Engineering an antibody Fv against a Clostridiaceae 2'-5' RNA ligase

The target, 2'-5' RNA ligase from Clostridiaceae: MKYYLVALFDKDSYSFVESIQKNICKKYKLYRKLPVLHITLEVIDDPDIDKLDKIVSDVMKPYKRFRVELNGVICFDPPYKSVNLKVENKGYITRLVRHINENLKIHHFKVREDINNWDLHVSLASTNYAIRKWSTDEYRIACENTRNANPKKVARIDRLELWKPINNKKTMTVKSFSLKEY

The starting Fv, numbered sequentially along each chain: VH: QVQLVQSGAEVKKPGSSVKVSCKASGGDSYNLIIGWVRQAPGQGLEWVGSVNIRRQSTNYARKFQGRVTITADKSSNIAYMELTSLRFEDTAVYYCARVGRGIGAFLFSAPVIVLYVWGQGTTVTVSS VL: QSALTQPPSASGSPGQSVTISCTGTYNDFGDDFTVSWYQQHAGKVPKLMIFENTQRLSGVPDRFSGSKSGNTASLTVSGLQAEDEADYYCSSFEFTSSLNVFGGGTKLTVL

Here is the predicted structure of the unmutated complex.
């Protein structure tokens, strides 16, 4: 089973991104419940959860709440047809992603081999878990409209979580890693 | 609209080299990954390797390691596959395909290879 | 040989259902065995039909369905039609080794 280490926004930053997500998802009636907004930092295949928790907690000790730059839109072509906010690959988030990946590799976890090929993003809408699968034309129009709005925000990350790949807010989170304020 | 257009058919002698091109147009070029698949006459599909055009990073199937070089021109969105020391067994149709980067579940970004747009294929014939 | 095993052939009469299997090993793919299915008519380029075991690509008829049980994925073609006669390939990717693999292919004949 694959587990997902994600970065989560503080309340105010979440509200900003959620307003963009709502505009798309309500217009096309994609979801009964909106998906949880996040940035995926790492994917771990079949981990020892207790060992993973210790390593990630140790890696995170010197890290405080930090900012990420949301700048524009990335649209993934079919078959996934997703509209996403681009996360700029610079600053603390880049160092954190690299440090986590390197420490998990040293401890023989099955993680991404080529993290430098990964583009950080926030998924706003896709066909996955949608109650209605939007057409290619609807996706293209949504992508163009969101791109023309050219969304920009300096958003704040206040915690990481380890998730199971299930769409259930109560059971999805396996571990939580709070970042210190300051 | 995403499209992939490949270079024309080639006839080569054993021991020589061939370089097939694949021009990508349409879609989002930021995450453009081009995969290469070959199919010998009457045979199945066989993975050769891939290139991320923006990042210039490559992966090669073990069978082709040392004989294949996959490159890309970032400014033109053209990928190239060069196969050296050609043998009769290298006679095949060579396809390029756009690799769909897997988000996995809607909440996750995971590496998944899905070949959702294919080029028309380039026939390479190795004969003496 | 391929790490994905498919039967070399399958057949059915029009209106019947046919199931094509694709078996991987736990050692190569673990618990999260995930396949895509491609259709290739003779002399044509391959075409993606199913991804993530069960997801039909837009425009693929709903008589094509995918499923997975353990290390075996299956493509089922119900209400078989003459135009379904083609070669069918499964494919899977292992991200920690960057391994991408195709099955040997299954020739589906409509009788």
């Amino acid at each position: 089973m694959k587990y997902y280490l994600v970065a989560l926004f503080d309340k105010d930053s979440y509200s900003f991104v959620e307003s963009i997500q709502k505009n798309i998802c309500k217009k096309y009636k994609l979801y009964r419940k909106l998906p949880v907004l996040h940035i995926t930092l790492e994917v771990i295949d079949d981990p020892d959860i207790d060992k993973l928790d210790k390593i990630v907690s140790d890696v995170m000790k010197p890290y405080k709440r930090f900012r990420v730059e949301l700048n524009g839109v990335i649209c993934f072509d079919p078959p996934y047809k997703s509209v996403n906010l681009k996360v700029e690959n610079k600053g603390y988030i880049t160092r954190l992603v690299r440090h986590i990946n390197e420490n998990l590799k040293i401890h023989h976890f099955k993680v991404r081999e080529d993290i430098n090929n990964w583009d950080l993003h926030v998924s706003l809408a896709s066909t996955n878990y949608a109650i209605r699968k939007w057409s290619t034309d609807e996706y293209r129009i949504a992508c163009e409209n969101t791109r023309n709005a050219n969304p920009k925000k300096v958003a704040r990350i206040d915690r990481l979580e380890l998730w199971k790949p299930i769409n259930n807010k109560k059971t999805m989170t396996v571990k939580s890693f709070s970042l210190k304020e300051y | 609209q995403v499209q992939l257009v490949q270079s024309g058919a080639e006839v080569k002698k054993p021991g020589s080299s061939v370089k097939v091109s694949c021009k990508a147009s349409g879609g989002d070029s930021y995450n453009l990954i081009i995969g290469w698949v070959r199919q010998a006459p009457g045979q199945g599909l066989e993975w050769v390797g891939s290139v991320n055009i923006r990042r210039q990073s490559t992966n090669y199937a073990r069978k082709f390691q040392g004989r294949v070089t996959i490159t890309a021109d970032k400014s033109s969105n053209i990928a190239y596959m060069e196969l050296t020391s050609l043998r009769f067994e290298d006679t095949a149709v060579y396809y390029c395909a756009r690799v769909g980067r897997g988000i996995g579940a809607f909440l996750f970004s995971a590496p998944v290879i899905v070949l959702y747009v294919w080029g028309q294929g380039t026939t390479v014939t190795v004969s003496s | 040989q391929s790490a994905l095993t498919q039967p070399p052939s399958a057949s059915g009469s029009p209106g019947q259902s046919v199931t094509i299997s694709c078996t991987g090993t736990y050692n190569d793919f673990g618990d999260d065995f995930t396949v895509s299915w491609y259709q290739q008519h003779a002399g044509k380029v391959p075409k993606l039909m199913i991804f993530e075991n069960t997801q039909r690509l837009s425009g693929v008829p709903d008589r094509f369905s995918g499923s997975k049980s353990g290390n075996t994925a299956s493509l089922t073609v119900s209400g078989l039609q003459a135009e379904d006669e083609a070669d069918y390939y499964c494919s899977s990717f292992e991200f920690t080794s960057s391994l991408n693999v195709f099955g040997g292919g299954t020739k589906l004949t409509v009788l």

All structures and binding effects here are computed, not measured.

1. The changes are heavy-chain p.Phe108Leu + p.Ala110Thr and light-chain p.Ser97Thr. In CDR-H3, Phe108 rests against the target's Tyr4, Trp163 and Pro165, and Ala110 grazes Tyr4, Val43 and Trp118; Ser97 has no lasting contact. There is reason to expect that this set makes binding stronger, so it becomes the running best. Leu108 now meets the target's Thr40, while Thr110 brushes Trp118 and Thr97 brushes Glu113. A smaller hydrophobic residue may seat the loop more easily, but the three effects cannot be separated.

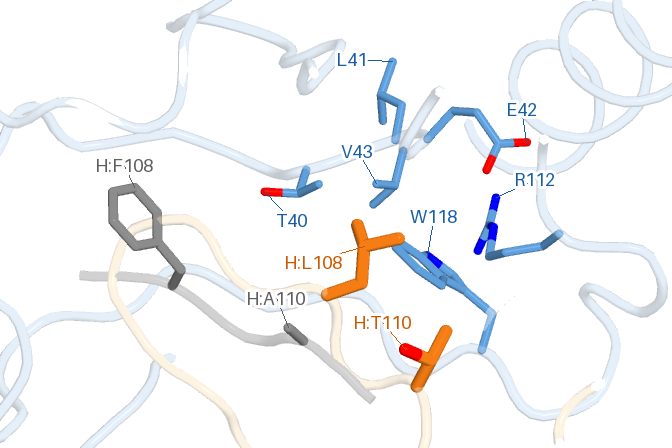
Heavy-chain p.Phe108Leu + p.Ala110Thr near the target's Thr40, Val43 and Trp118, with old side chains gray, new ones orange and target residues blue. In every panel, a dashed line is a polar contact in that particular model; the text goes by what most predictions agree on, which may be fewer bonds.

2. Next come heavy-chain p.Arg55Ala and light-chain p.Phe51Gly. Arg55, in CDR-H2, forms a salt bridge with the target's Asp119, hydrogen-bonds to the Asn116 backbone and leans on Asn117. Framework residue Phe51 covers the target's Pro79 and Tyr80. By the model's reckoning, this variant is a far weaker binder than the running best. It cannot be placed reliably on the target, plausibly because a charged anchor and an aromatic contact disappear together.

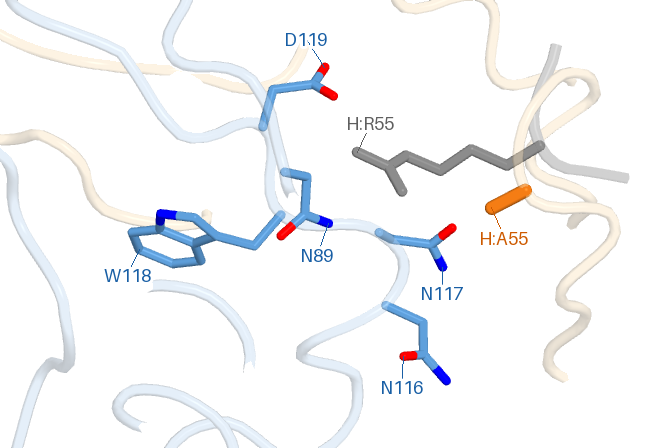
Heavy-chain p.Arg55Ala with the target's Asn116, Asn117, Trp118 and Asp119.

3. In light-chain p.Asp32Glu + p.Thr96Val, Asp32 starts out salt-bridged to the target's Lys2, and Thr96 lies against Lys110 and Val111. If the binder takes on this pair, its engagement with the target will likely be severely impaired. Glu32 touches Met1 and Lys2 without the salt bridge, and Val96 keeps no stable contact. Both changes look conservative, but the charge pair may need Asp's shorter reach, and position 96 may need both the shape and the hydroxyl of Thr.

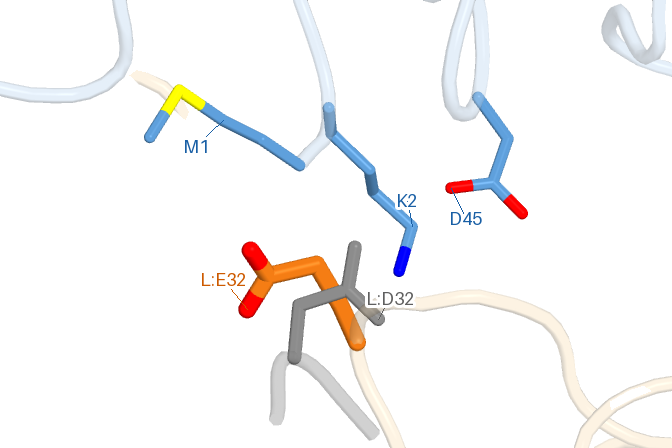
Light-chain p.Asp32Glu with the target's Met1, Lys2 and Asp45.

4. This design carries heavy-chain p.Asp28Phe + p.Arg101Ser. Asp28, in CDR-H1, pairs with the target's Arg147 and makes a backbone hydrogen bond to Asp77. Arg101 pairs with the target's Asp119 and bonds to the Asn117 backbone. If these changes were made, binding would probably be improved, and both are carried forward. The pose shifts, with Phe28 skimming the target's Cys75 to Pro78 and Tyr139, and Ser101 skimming Phe76 and Tyr80. Such light contacts do not explain the gain, though it suggests that the lost salt bridges are dispensable.

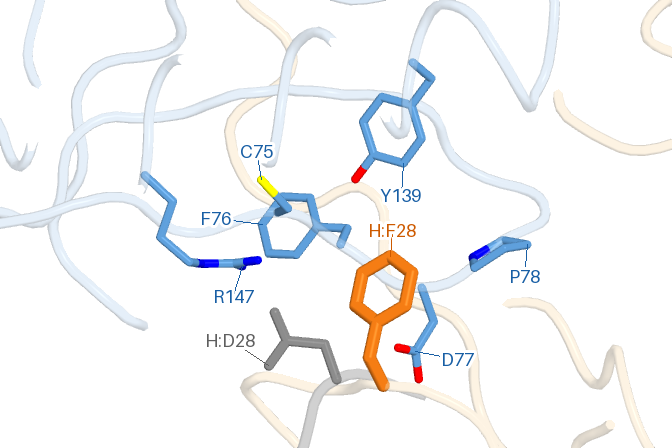
Heavy-chain p.Asp28Phe with the target's Phe76, Asp77, Tyr139 and Arg147.

5. Here we have heavy-chain p.Ser57Asn + p.Gly100Ala and light-chain p.Asp31Ser. Ser57 hydrogen-bonds to the target's Asn117, Gly100 grazes Tyr80, and Asp31 grazes Pro165 and Ile166. Binding-wise, the variant is predicted to be improved, and it becomes the running best. In a shifted pose, Asn57 keeps the bond and nestles against Asn117, while Ala100 sets its methyl against Tyr80. Ser31 hydrogen-bonds to the target's Asp45 and Met1 backbone and touches Asp46, which light-chain Tyr26 now bonds to as well. Removing a negative charge may let CDR-L1 approach this acidic patch, although any of the three changes could contribute.

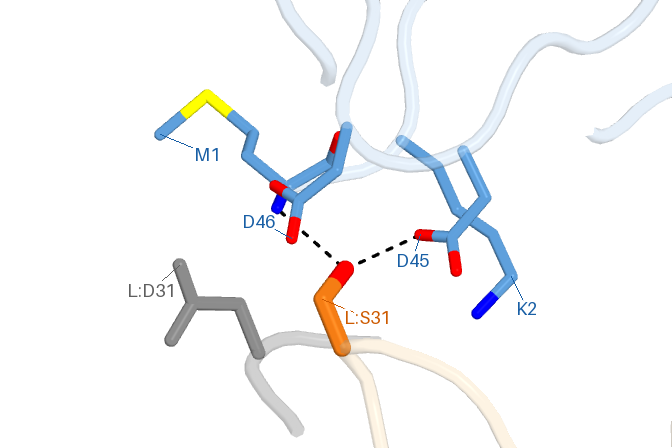
Light-chain p.Asp31Ser with the target's Met1, Lys2, Asp45 and Asp46.

6. Heavy-chain p.Gly102Tyr + p.Pro111Trp puts aromatics into CDR-H3, where Gly102 skims the target's Phe76 and Tyr80 and Pro111 sits against Trp118. The variant shows poorer predicted binding. Tyr102 reaches Phe76, and Trp111 lies against Lys2, Val43 and Asp45 instead of Trp118. Meanwhile, heavy-chain Leu107, Leu108 and Ser109 lose their contacts with the target's Pro35, Tyr4 and His121, respectively, so the large rings may be displacing the loop.

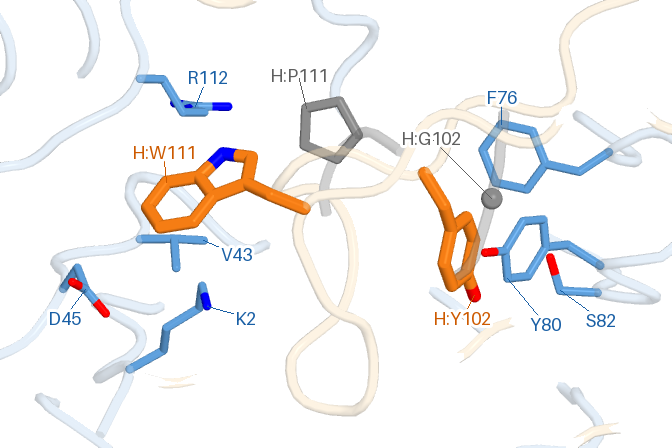
Heavy-chain p.Pro111Trp + p.Gly102Tyr with the target's Lys2, Val43, Asp45 and Phe76.

7. Now take heavy-chain p.Arg98Gln and light-chain p.Phe95Val + p.Thr97Leu. Arg98 forms a salt bridge with the target's Asp77. Phe95, in CDR-L3, fits among Lys2, Val43, Val111 and Arg112 and shares a backbone hydrogen bond with Glu113, which Thr97 brushes. There is reason to expect that this combination makes binding weaker. The pose moves, Gln98 only grazes Asp77, and Val95 gives up Val111, Arg112 and the backbone bond. Val95 does reach Trp118 and Leu97 contacts Glu113, but that seems too little to replace a charge pair and a well-seated ring.

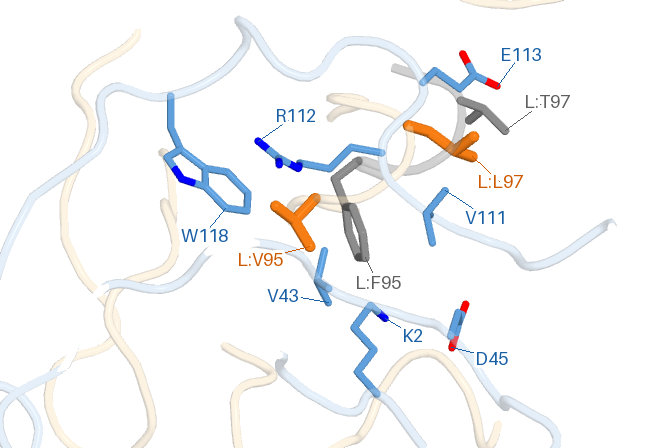
Light-chain p.Phe95Val + p.Thr97Leu with the target's Lys2, Val43, Glu113 and Trp118.

8. The changes are heavy-chain p.Ser101Val + p.Ile103Glu + p.Pro111Ile. Ser101 lightly touches the target's Phe76 and Tyr80, Ile103 lies loosely near Ser82, Ser123 and their neighbors, and Pro111 contacts Trp118. By the model's reckoning, this variant is about as good a binder as the running best, which stays in place. Val101 meets Phe76 and Trp118, and Ile111 retains Trp118 while adding Val43 and Arg112. Glu103 hydrogen-bonds to His121 and Ser123, but heavy-chain Ser109 loses its own His121 bond. That trade, plus the cost of stripping water from a carboxylate, may cancel any gain.

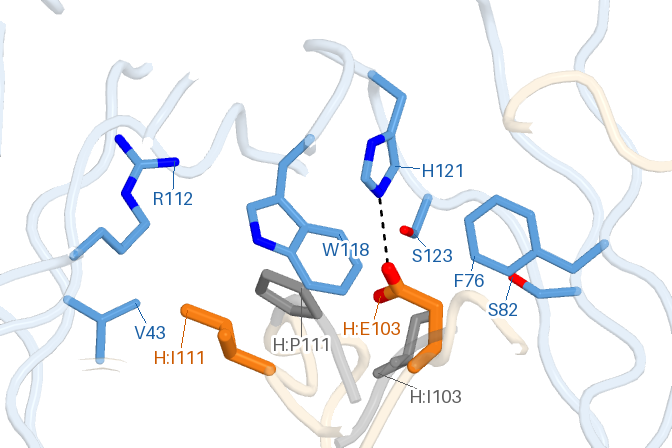
Heavy-chain p.Ile103Glu + p.Pro111Ile with the target's Val43, Trp118, His121 and Ser123.

9. Next are heavy-chain p.Phe28Ile and light-chain p.Arg56Lys. In the running best, Phe28 rests on the target's Tyr139 and Arg140, and Arg56 just reaches Lys133. If the binder takes on these changes, its engagement will likely be preserved, though they are not kept. Neither new residue holds a lasting contact, which suggests that the old contacts contribute little.

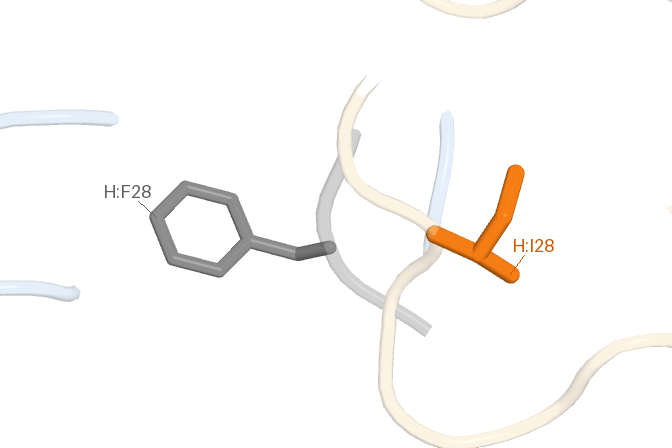
Heavy-chain p.Phe28Ile, with no target residue near enough to draw.

10. This design combines heavy-chain p.Ser101Trp + p.Thr110Ile with light-chain p.Thr96Trp. Ser101 grazes the target's Phe76 and Tyr80, Thr110 grazes Val43 and Trp118, and Thr96 contacts Lys110 and Val111. If these changes were made, binding would probably be badly compromised. Trp101 meets Asn117, Ile110 brushes Trp118, and Trp96 spreads across Lys2, Val43 to Asp45, Lys110 and Val111. Yet light-chain Tyr26 and Asp32 lose hydrogen bonds to the target, and Phe95 loses Val111. The indole at 96 may gain its contacts by crowding out its neighbors.

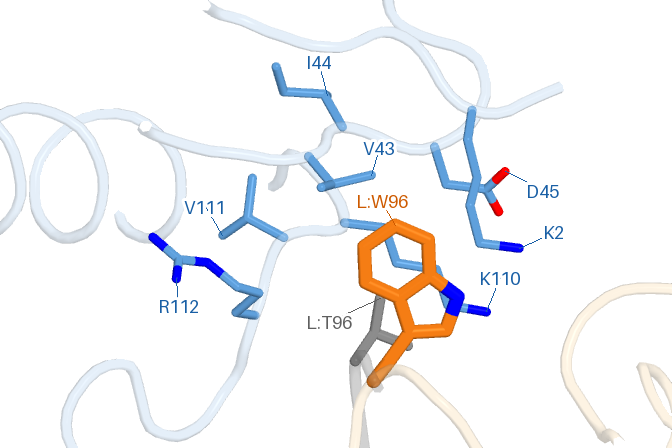
Light-chain p.Thr96Trp with the target's Lys2, Val43, Asp45, Lys110 and Val111.

11. In heavy-chain p.Leu107Ile + p.Ser109Phe, Leu107 starts against the target's Pro35, while Ser109 touches Trp118 and hydrogen-bonds to His121. Binding-wise, the variant is predicted to be about unchanged, and the running best stands. Ile107 contacts Asn167 instead, Phe109 only skims Tyr4 and Phe76, and light-chain Gln55 gains a hydrogen bond to the target's Lys133. Neither the Pro35 contact nor the His121 bond appears essential.

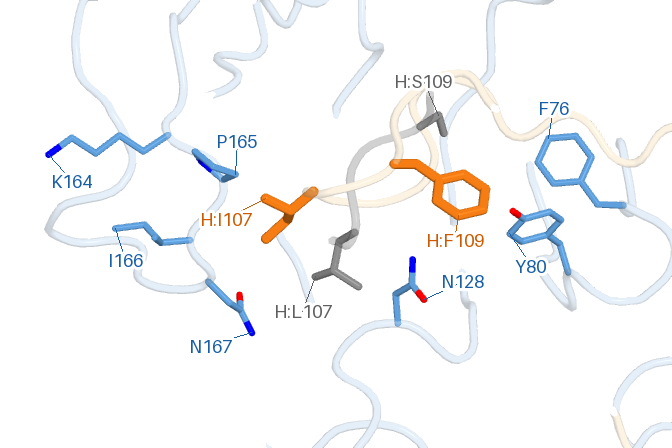
Heavy-chain p.Leu107Ile + p.Ser109Phe with the target's Phe76, Pro165 and Asn167.

12. Heavy-chain p.Ser29Gly + p.Ser101Ala removes two hydroxyls, from a Ser29 that brushes the target's Asp77 and a Ser101 that brushes Phe76 and Tyr80. The variant shows poorer predicted binding. Gly29 makes no lasting contact, Ala101 touches what Ser did, and hydrogen bonds elsewhere are both gained and lost. The contacts offer no clear explanation, though glycine could loosen CDR-H1.

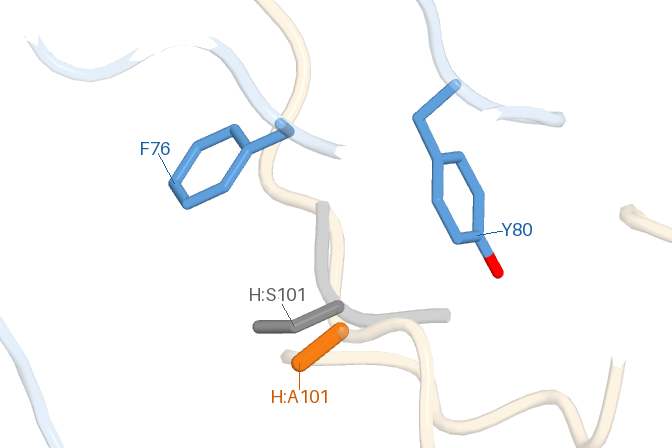
Heavy-chain p.Ser101Ala with the target's Phe76 and Tyr80.

13. Here the changes are heavy-chain p.Arg55Lys + p.Ser101Gly + p.Phe106Leu. Arg55 engages the target's Asp119 and Asn116 backbone, Ser101 grazes Phe76 and Tyr80, and Phe106 lies on Pro165. There is reason to expect that this set makes binding neither stronger nor weaker, and it is not adopted. Lys55 keeps both interactions and adds a bond to the Trp118 backbone. Gly101 sits much as Ser did, and Leu106 moves to Tyr80 and Asn128. Set beside design 2, this suggests that position 55 needs a long, positive side chain, with either Arg or Lys serving.

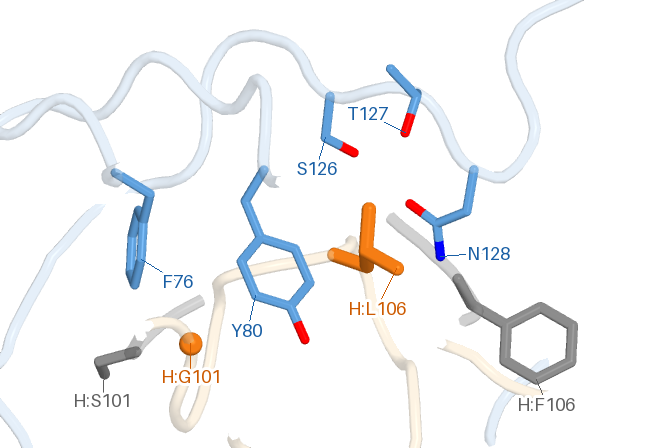
Heavy-chain p.Phe106Leu + p.Ser101Gly with the target's Phe76, Tyr80 and Asn128.

14. Heavy-chain p.Ser101Arg + p.Leu108Phe restores two starting residues, alongside light-chain p.Ser31Pro. Ser101 lies loosely by the target's Phe76 and Tyr80, and Leu108 fits among Tyr4, His38, Trp163 and Pro165. Ser31 hydrogen-bonds to Met1 and Asp45. By the model's reckoning, this variant is a weaker binder than the running best. The pose shifts: Arg101 engages Asn117 and Trp118, Phe108 contacts Trp163 and Met172, and Pro31 moves to Pro165. Heavy-chain Arg54 also loses its salt bridge to the target's Asp119. Proline cannot donate hydrogen bonds as Ser does, a plausible cost, though the two reversions may share the blame.

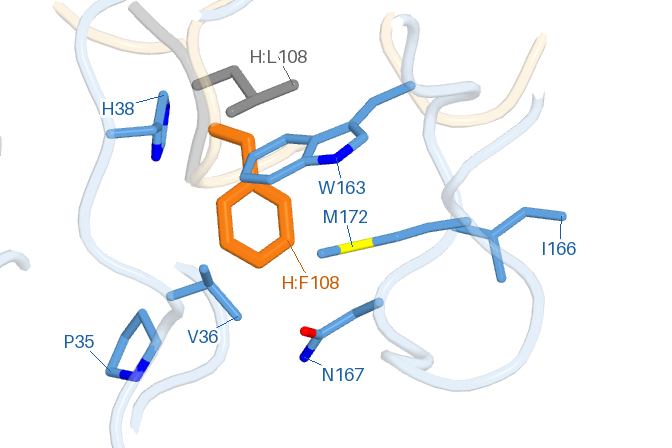
Heavy-chain p.Leu108Phe with the target's Pro35, His38, Trp163 and Met172.

15. Now take heavy-chain p.Ala105Ser and light-chain p.Phe95Leu + p.Thr96Gln. Ala105 grazes the target's Asn128, while Phe95 and Thr96 together cover Lys2, Val43 and Lys110 to Glu113. If the binder takes on these changes, its engagement will likely be greatly impaired. Ser105 skims Ser123 and Asn128, Leu95 merely brushes Glu113, and Gln96 has no stable contact. CDR-L3 has largely let go, the likeliest cause and consistent with designs 3, 7 and 10.

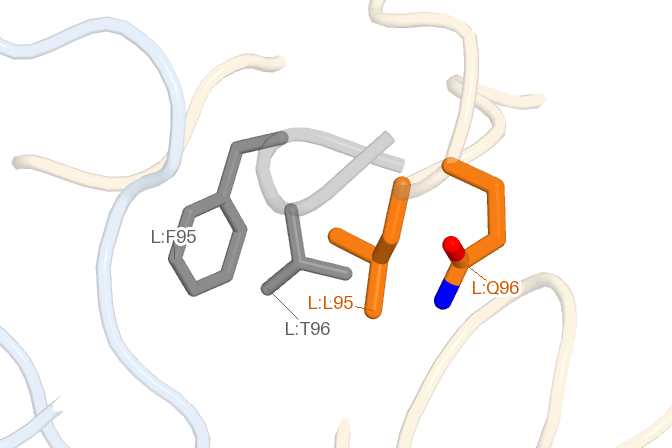
Light-chain p.Phe95Leu + p.Thr96Gln, with no target residue within drawing range.

16. This design is heavy-chain p.Phe28Leu + p.Leu108Val. Phe28 contacts the target's Tyr139 and Arg140, and Leu108 contacts Tyr4, His38, Trp163 and Pro165. If these changes were made, binding would probably be essentially untouched, so the running best remains. Leu28 just reaches Asp77, while Val108 holds on to Tyr4 and Trp163. Position 28 again seems not to need a ring, and a smaller aliphatic residue appears sufficient at 108.

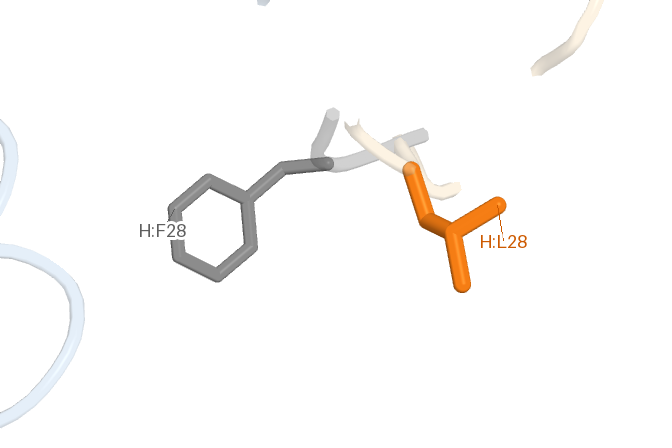
Heavy-chain p.Phe28Leu, with no target residue close enough to appear.

17. Heavy-chain p.Gly102Leu + p.Gly104Thr replaces two CDR-H3 glycines. Gly102 grazes the target's Phe76 and Tyr80, and the Gly104 backbone hydrogen-bonds to Asn128. Binding-wise, the variant is predicted to be about unchanged, and it is not kept. Leu102 sits more firmly against both aromatics, but Thr104 loses the Asn128 bond and only skims Phe76, Asn84, His121 and Ser123. The loop also loses its Pro35 contact and His121 bond, so gains and losses may balance.

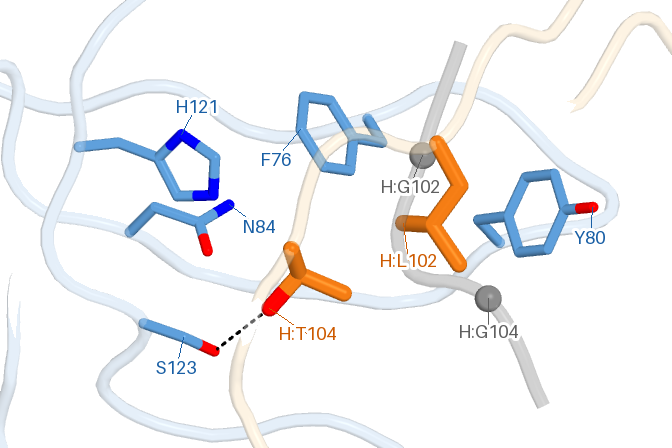
Heavy-chain p.Gly104Thr + p.Gly102Leu with the target's Phe76, Tyr80, His121 and Ser123.

The overall best is design 5, which includes the changes from designs 1 and 4. It has a confidently modelled interface and is predicted to bind far better than the starting Fv.

Its sequence: VH: QVQLVQSGAEVKKPGSSVKVSCKASGGFSYNLIIGWVRQAPGQGLEWVGSVNIRRQNTNYARKFQGRVTITADKSSNIAYMELTSLRFEDTAVYYCARVASGIGAFLLSTPVIVLYVWGQGTTVTVSS VL: QSALTQPPSASGSPGQSVTISCTGTYNDFGSDFTVSWYQQHAGKVPKLMIFENTQRLSGVPDRFSGSKSGNTASLTVSGLQAEDEADYYCSSFEFTTSLNVFGGGTKLTVL

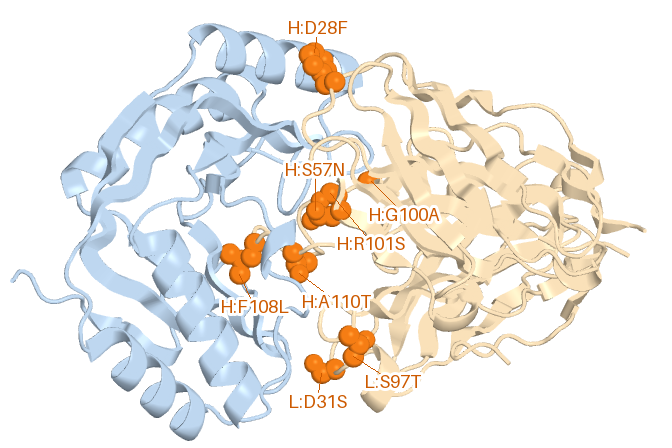
The whole final complex, with the target pale blue, the binder pale orange and side chains that differ from the start as orange spheres.

So what does this target want? Every design changes several residues at once, so individual preferences are inferences. The clearest pattern is in CDR-L3, where the predictions favor an aromatic Phe95 and a small Thr96 against the target's Lys2, Val43 and Lys110 to Glu113. Every design altering either fares worse. Nearby, they favor light-chain Asp32 for the target's Lys2, and a neutral hydrogen-bond donor at light-chain 31 for the acidic Asp45 and Asp46.

On the heavy chain, the predictions favor positive charges at 54 and 55 facing the target's Asp119 and at 98 facing Asp77, with a polar residue at 57 for Asn117. The target's Pro79 and Tyr80 suit nonpolar cover from light-chain Phe51 and heavy-chain Ala100. Heavy-chain 108 does best with Leu or Val against the target's Tyr4 and Trp163, and 101 with something compact, although smallness alone is no guarantee. Heavy-chain 28, 106, 107 and 109 look tolerant.

The predictions argue against stripping the side chains from heavy-chain 55 and light-chain 51, and against proline at light-chain 31. They also discourage large aromatics at heavy-chain 101, 102 and 111 or light-chain 96, where new contacts come with the loss of established ones.